Scientist: The target is a thioesterase domain-containing protein: MNQSTLIADPARSMLAADRSLEGLGIQVLRASEGRATAVLTVTPEMANGHGIAHGGLVFALADTAFAMAANTFGTGIATAEASISYISPARIAEELVASAEVTFHEGRRMIVDVRVRAGERTVAIYRGTGRALRAAD

The starting nanobody is: EVQLVESGGGLVQPGGSLTLSCAASGFTFSKQVMAWYRQAPGKKRELVAGIVPSGTTYYMDSVKGRFTISRDNAKNSVYLQMNSLRAEDTAVYYCATPLFIGGIQQMVWGQGTLVTVSS

Computed backbone of the complex, before any changes:
């Protein structure tokens, strides 16, 4: 019905083709203007024997938010580098919110910062570097 | 089959208040993140506020402290209380939720309700 919200938004097209999110339990709420918001609820199946979500799942949430934010600028963006600092554990039943923002975008290069929170508590800080894929100039 | 129906929009003076409501059906409401978006003339639709199943909320910066999102799982409803309204809050407000349809996330939207802030 309404095409006005995300018309020609590569992030929307990428989201519409992403079959990994359901299995990972990740939902994307926003992907526009270099920003993205994604959420994940930690289930028992995601946790180790201490009730702490595996760091790879926290990374997957942050990486999804990174990719959505990066792709709001209308180009296919390849991940060049990504790093994550795990600040506090994510525990079973906690609802994680990843907030991504493109903080640098010049030419074909961009840097995206992502913060993952459980309520007000910071769970992880992520930085990703993306590069637009293109042929010659 | 999946439906989101917004109500409560209208004309209000700057500094005024308005409560938007969204009634949901056709999916398991208590397990879904619900959100309000808005679209002002000539602008792209933007996330205003979201609420996860447990009740944790988040807001865009320009509405933080003025708007409150809430949910009532017994009534399959989500609300947006808007206080201290400003001219820049004028927009069509949409209730929305991300659903997995055929393994792919798709955003489901209501019809929208118009909020006009004008003296």
């Amino acid at each position: 019905m309404n095409q006005s919200t995300l018309i020609a938004d590569p992030a929307r097209s990428m989201l519409a083709a992403d079959r990994s999110l359901e299995g990972l339990g990740i939902q994307v709420l926003r992907a526009s203007e270099g920003r993205a918001t994604a959420v994940l609820t930690v289930t028992p199946e995601m946790a180790n024997g201490h009730g702490i979500a595996h760091g790879g799942l926290v990374f997957a949430l942050a990486d999804t938010a990174f990719a959505m934010a990066a792709n709001t600028f209308g180009t296919g963006i390849a991940t060049a580098e990504a790093s994550i600092s795990y600040i506090s554990p994510a525990r079973i039943a906690e609802e994680l919110v990843a907030s991504a923002e493109v903080t640098f975008h010049e030419g074909r290069r961009m840097i995206v910062d992502v913060r993952v929170r459980a309520g007000e508590r910071t769970v992880a800080i992520y930085r990703g570097t993306g590069r637009a894929l293109r042929a010659a100039d | 089959e999946v439906q989101l129906v917004e109500s409560g929009g209208g004309l209000v003076q700057p500094g005024g208040s308005l409560t938007l409501s969204c009634a949901a059906s056709g999916f398991t409401f208590s397990k879904q993140v619900m959100a309000w978006y808005r679209q002002a003339p000539g602008k792209k639709r933007e996330l205003v506020a979201g609420i996860v199943p447990s009740g944790t909320t988040y807001y865009m910066d320009s509405v933080k402290g003025r708007f409150t999102i809430s949910r009532d799982n017994a009534k399959n409803s989500v609300y947006l209380q808007m206080n201290s309204l400003r001219a820049e809050d004028t927009a069509v407000y949409y209730c929305a939720t991300p659903l997995f349809i055929g393994g792919i996330q798709q955003m489901v939207w209501g019809q929208g309700t118009l909020v006009t802030v004008s003296s």

All structures and binding outcomes here are computational predictions, and none has been measured.

What does I104W+Q105S do in the binder's CDR3, numbering sequentially along each chain?

Colleague: Predicted affinity decreases sharply. In the parent sequence, I104 rests against target A16 and R19, while Q105 touches target L15, Q27 and V28 and hydrogen-bonds to the V28 backbone. The variant has no reliable pose. Tryptophan may be too bulky, or serine too short, but their effects cannot be separated.

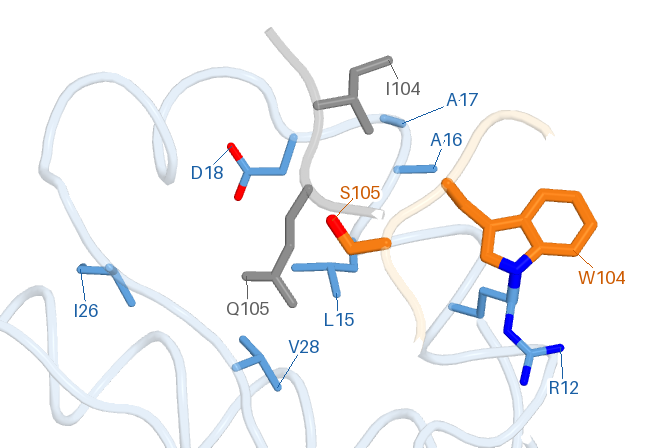
I104W+Q105S near target L15, A16 and V28, with old side chains in gray, new ones in orange and target residues in blue. Here and below, any dashes link polar atoms that lie close in one sampled model; the description keeps to bonds found in a majority of the models.

Scientist: What about F100G in the same loop?

Colleague: The modelled interaction gets weaker. The phenylalanine ring lies against target L21, E22 and Q27, and with glycine the binder cannot be placed confidently. Removing the ring probably costs that packing and loosens the loop.

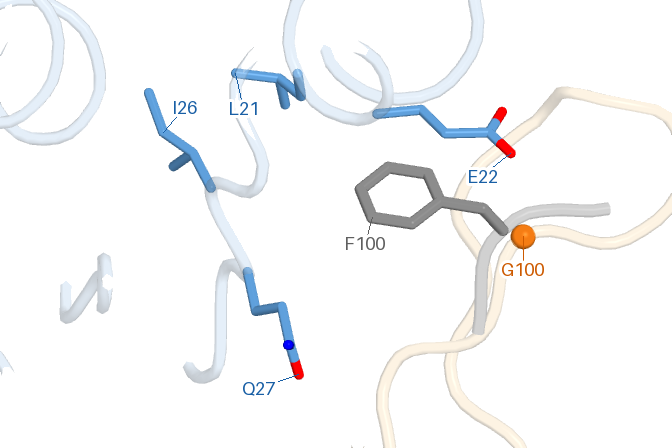
F100G beside target L21, E22, I26 and Q27.

Scientist: And P98A, earlier in CDR3?

Colleague: Predicted affinity decreases. The proline meets target Q27 and L29, and its backbone hydrogen-bonds to Q27. Alanine's contacts are uncertain, but the proline ring may supply both a close fit and useful rigidity.

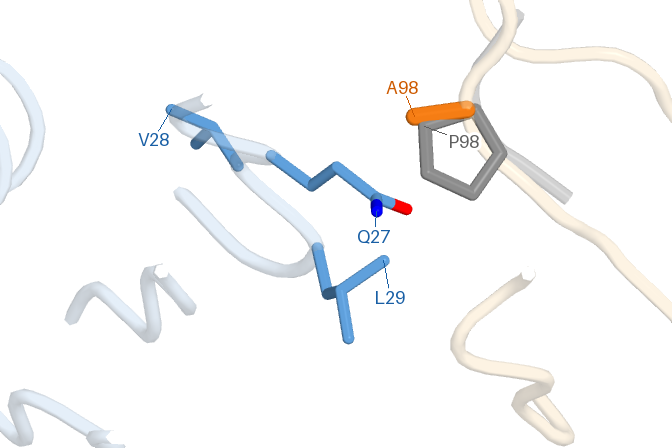
P98A beside target Q27, V28 and L29.

Scientist: How does V52N+G103W fare, spanning CDR2 and CDR3?

Colleague: The modelled interaction gets much weaker. Binder V52 leans on target E95, while G103 only grazes target D18, R19 and E22. No dependable pose emerges for the variant. Either a polar group at 52 or a large ring replacing the flexible glycine could be responsible.

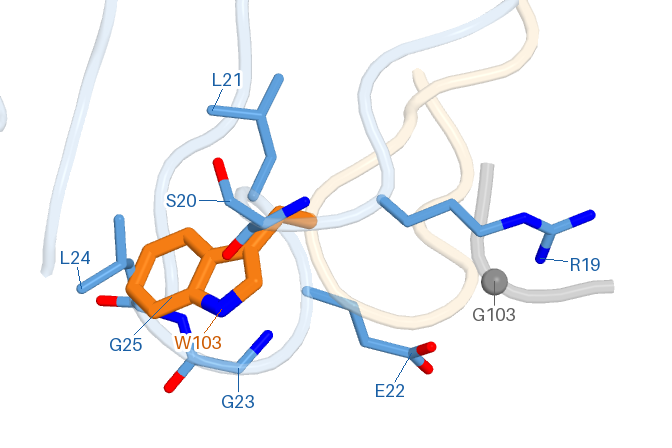
G103W laid onto the parent sequence's pose, near target R19, L21 and E22.

Scientist: What happens with P53S in CDR2?

Colleague: Predicted affinity is essentially unchanged, so the parent sequence stays. Proline hardly reaches target E95, whereas serine hydrogen-bonds to it through both backbone and side chain, and binder S54 gains packing there. The new bonds may merely replace bonds to water.

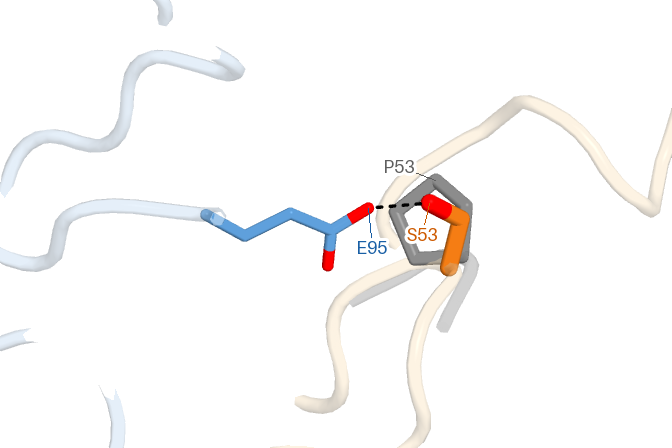
P53S next to target E95.

Scientist: Back in CDR3, what about F100M+Q105V?

Colleague: There is a large decrease in predicted affinity. Together, the original residues cover target L15, L21, E22, Q27 and V28, and the variant's placement is unresolved. Methionine lacks the flat ring and valine lacks the hydrogen-bonding amide, so either loss could matter.

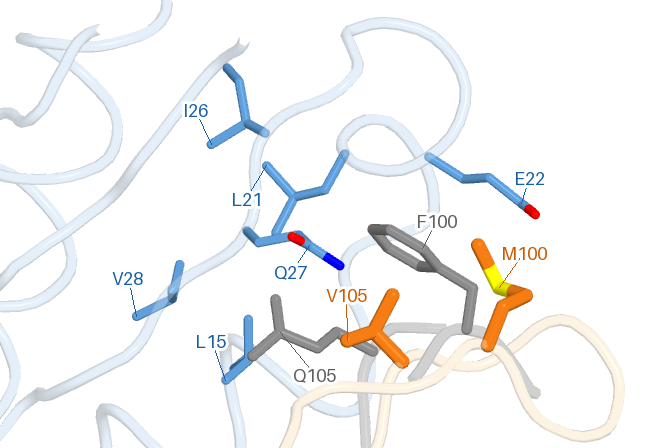
F100M+Q105V laid onto the parent sequence's pose, with target L15, L21, E22, Q27 and V28.

Scientist: And Q105L on its own?

Colleague: The modelled interaction becomes far weaker, with no trustworthy pose. Leucine is close to glutamine in size, but its side chain cannot hydrogen-bond to the backbone of target V28. That suggests this position needs the amide as well as the bulk.

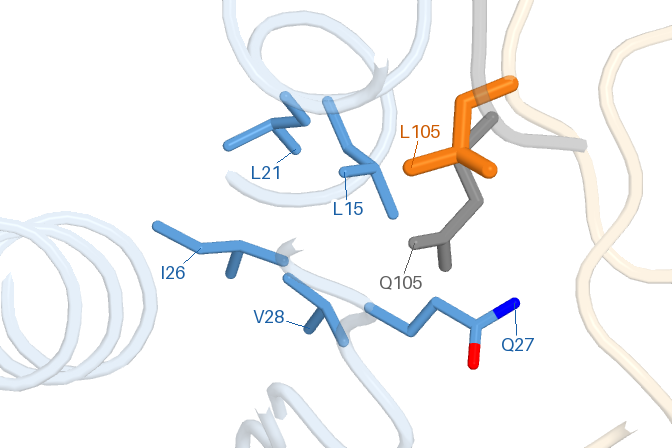
Q105L laid onto the parent sequence's pose, near target L15, Q27 and V28.

Scientist: What does S54L do in CDR2?

Colleague: Predicted affinity increases, and this variant becomes the parent sequence. Serine's side-chain hydrogen bond to target E95 goes, but the backbone bond remains, and leucine settles against target A93 and E95. Binder G55 gains a backbone bond to E95, and binder V33 and V52 gain contact with target Q27 and V39, respectively. Binder Y58 draws away from target L29 and V97. The added nonpolar contact and backbone bond plausibly outweigh the losses.

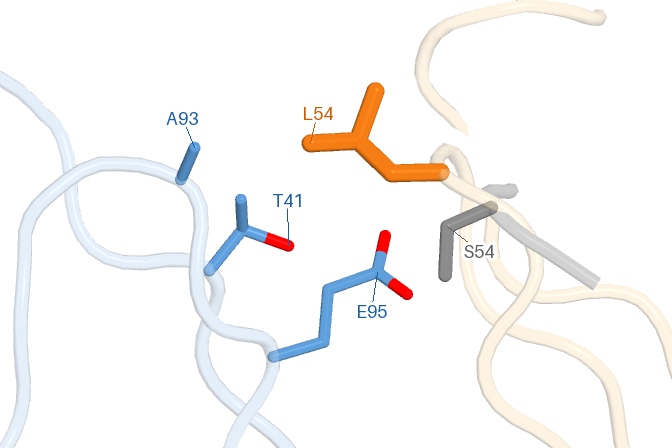
S54L beside target T41, A93 and E95.

Scientist: From there, how does L54P+F100W compare?

Colleague: Predicted affinity falls steeply. L54's contacts with target A93 and E95, and F100's with target L21 and E22, give way to an uncertain arrangement. Proline restricts the backbone and removes its hydrogen-bond donor, while tryptophan may crowd its site. Neither can be blamed alone.

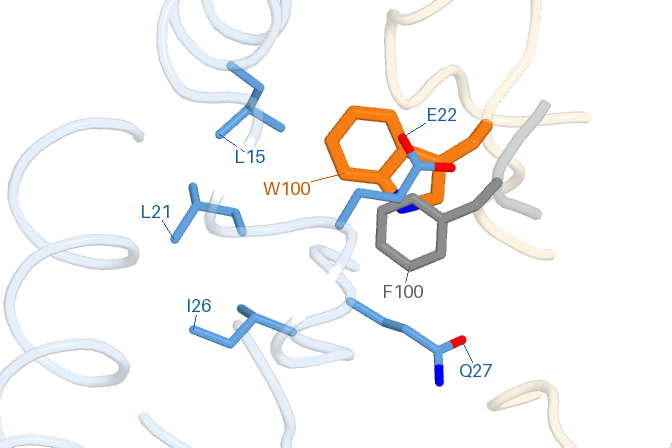
F100W among target L15, L21, E22 and Q27.

Scientist: What about T56S+P98A, in CDR2 and CDR3?

Colleague: The modelled interaction weakens greatly. Binder T56 sits against target E95 and hydrogen-bonds to it through backbone and side chain, while P98 touches target Q27 and L29. The new contacts cannot be assigned reliably. P98A is already unfavorable alone, so the cost of losing threonine's methyl group is unclear.

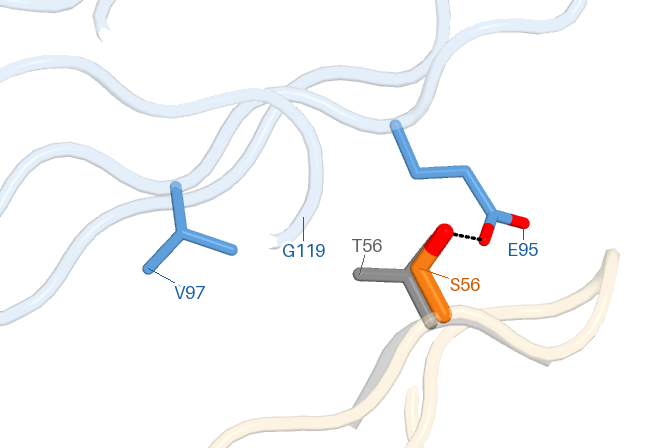
T56S near target E95, V97 and G119.

Scientist: What is the effect of L54D?

Colleague: It greatly decreases predicted affinity. Leucine lies against target A93 and E95, whereas aspartate yields no convincing pose. Its negative charge would sit near that of E95, and repulsion could explain why it fares worse than either leucine or serine.

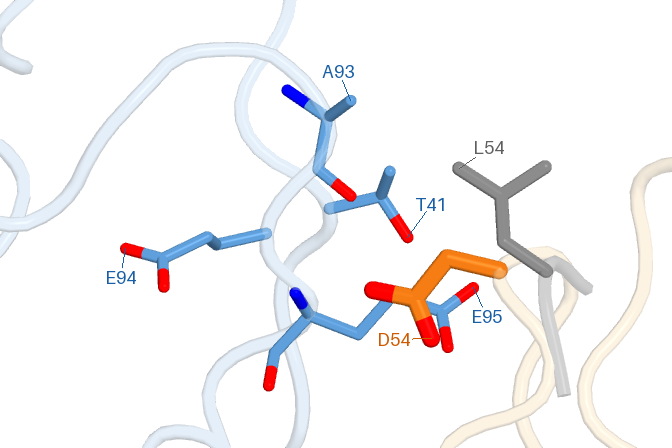
L54D laid onto the parent sequence's pose, with target T41, A93, E94 and E95.

Scientist: And V52D, two residues earlier?

Colleague: Again the modelled interaction gets much weaker. Valine contacts target V39 and E95. The variant's geometry is uncertain, but a carboxylate would probably be poorly accommodated between a nonpolar side chain and another acid.

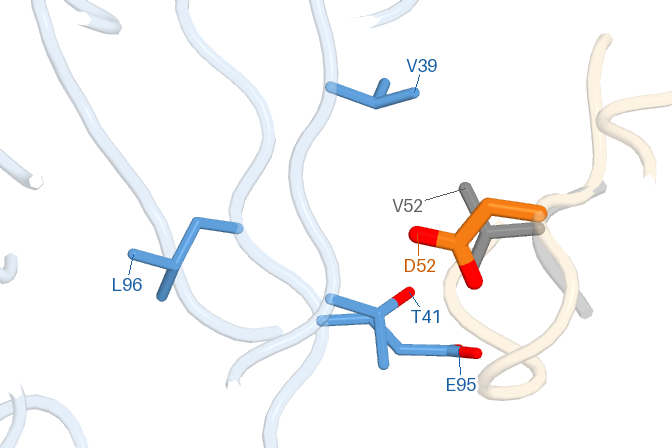
V52D laid onto the parent sequence's pose, near target V39, T41 and E95.

Scientist: How does G103D in CDR3 turn out?

Colleague: Predicted affinity goes down. Where glycine only brushes target D18, R19 and E22, aspartate presses against R19 without a predicted salt bridge. Binder P98 shifts from target Q27 to V28, binder K31 replaces Q32 in hydrogen-bonding to Q27, and binder L54 loses target A93. The replacement may disturb how the whole binder sits.

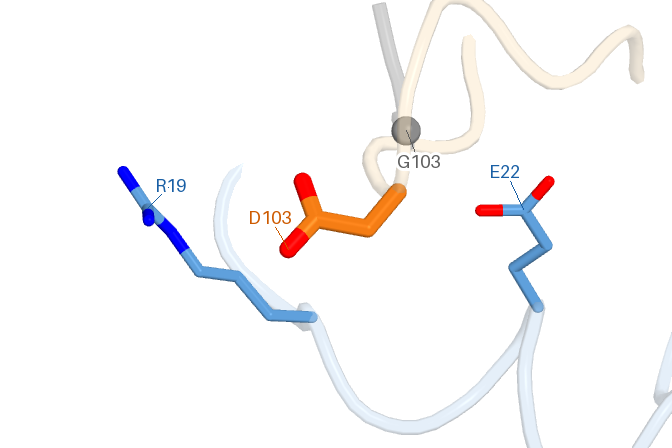
G103D beside target R19 and E22.

Scientist: What about Y58V+M107F, in CDR2 and CDR3?

Colleague: The modelled interaction gets much stronger, and both replacements enter the parent sequence. Y58 only skims target T37, V97 and S99, whereas valine fits against V97. Phenylalanine at 107 keeps methionine's contact with target L29. Binder P98 regains its backbone bond to target Q27, although binder Q32 loses its bond there and binder V33 loses target Q27 and V39. Better nonpolar fit is a reasonable inference, but the credit belongs to the pair.

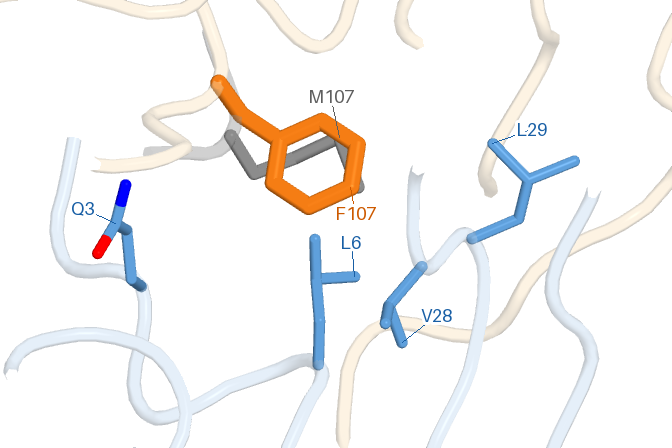
M107F near target Q3, L6, V28 and L29.

Scientist: How does T56H+F100M compare with that?

Colleague: Predicted affinity decreases substantially. Histidine touches target V97 but gives up threonine's packing and hydrogen bonds with E95. Methionine retains target L21 and E22 but loses Q27. The backbone bonds from binder G55 and P98 also disappear, as does V58's contact with target V97. New bonds from binder K31, Q32 and V33 to target Q27 apparently do not compensate, and either replacement could drive the loss.

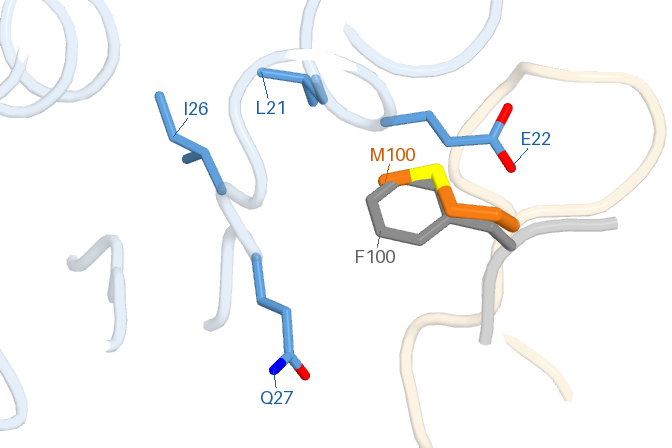
F100M beside target L21, E22, I26 and Q27.

Scientist: What does F100Y do?

Colleague: The modelled interaction stays about as strong, and the parent sequence keeps phenylalanine. Tyrosine preserves the contacts with target L21, E22 and Q27 and adds a hydrogen bond to the backbone of target I26. The shared ring seems to do the work.

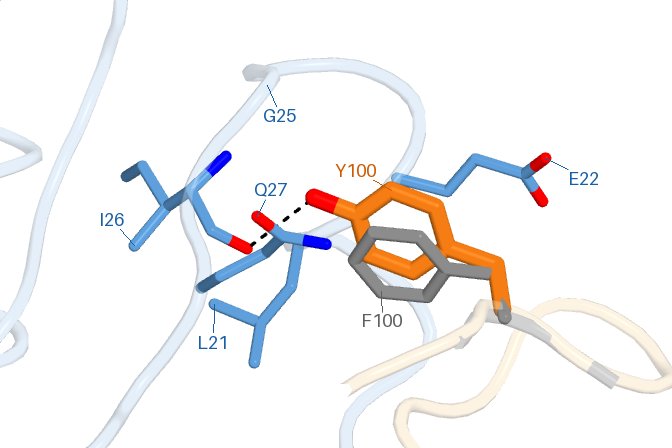
F100Y among target L21, E22, G25, I26 and Q27.

Scientist: And V52L in CDR2?

Colleague: Predicted affinity increases, so the replacement is kept. Leucine touches target V39 and E95 just as valine does, so the contacts alone do not explain the gain. The longer side chain may fill the space more completely.

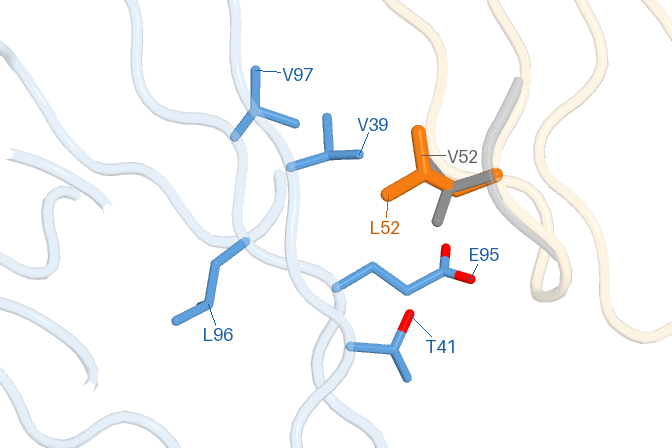
V52L near target V39, T41, E95 and V97.

Scientist: Which design comes out best overall?

Colleague: The one carrying V52L+S54L+Y58V+M107F, with a confidently modelled interface and a predicted affinity far above that of the start: EVQLVESGGGLVQPGGSLTLSCAASGFTFSKQVMAWYRQAPGKKRELVAGILPLGTTVYMDSVKGRFTISRDNAKNSVYLQMNSLRAEDTAVYYCATPLFIGGIQQFVWGQGTLVTVSS

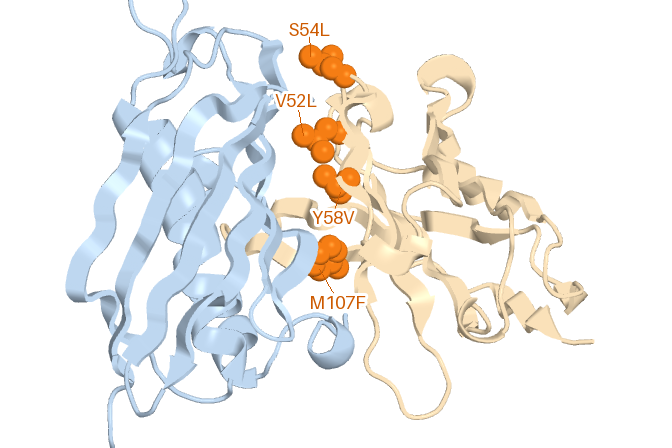
The whole final complex, with the target in pale blue, the binder in pale orange and the side chains that differ from the start as orange spheres.

Scientist: What does this target want from a binder?

Colleague: In CDR2, the predictions favor nonpolar side chains around a hydrogen-bonded target E95. Leucines at 52 and 54 flank it and reach target V39 and A93, while G55 and T56 join the L54 backbone in bonding to it. Valine at 58 meets target V97 and is favored together with phenylalanine at 107, which touches target L6 and L29 in the final design.

In CDR3, they favor proline at 98 against target Q27, a phenylalanine or tyrosine ring at 100 over target L21, E22 and Q27, and glutamine at 105 bonding to the target V28 backbone. Glycine stays at 103, and isoleucine at 104 against target A16 and R19. In the binder's framework, Y37 bonds to the target L29 backbone and D61 forms a salt bridge with target R35, though no variant tests either.

The predictions argue against aspartate at 52, 54 or 103, removing the rings at 98 or 100, and replacing the amide at 105. Extra hydrogen bonds, as at 53 and 100, do not necessarily increase predicted affinity.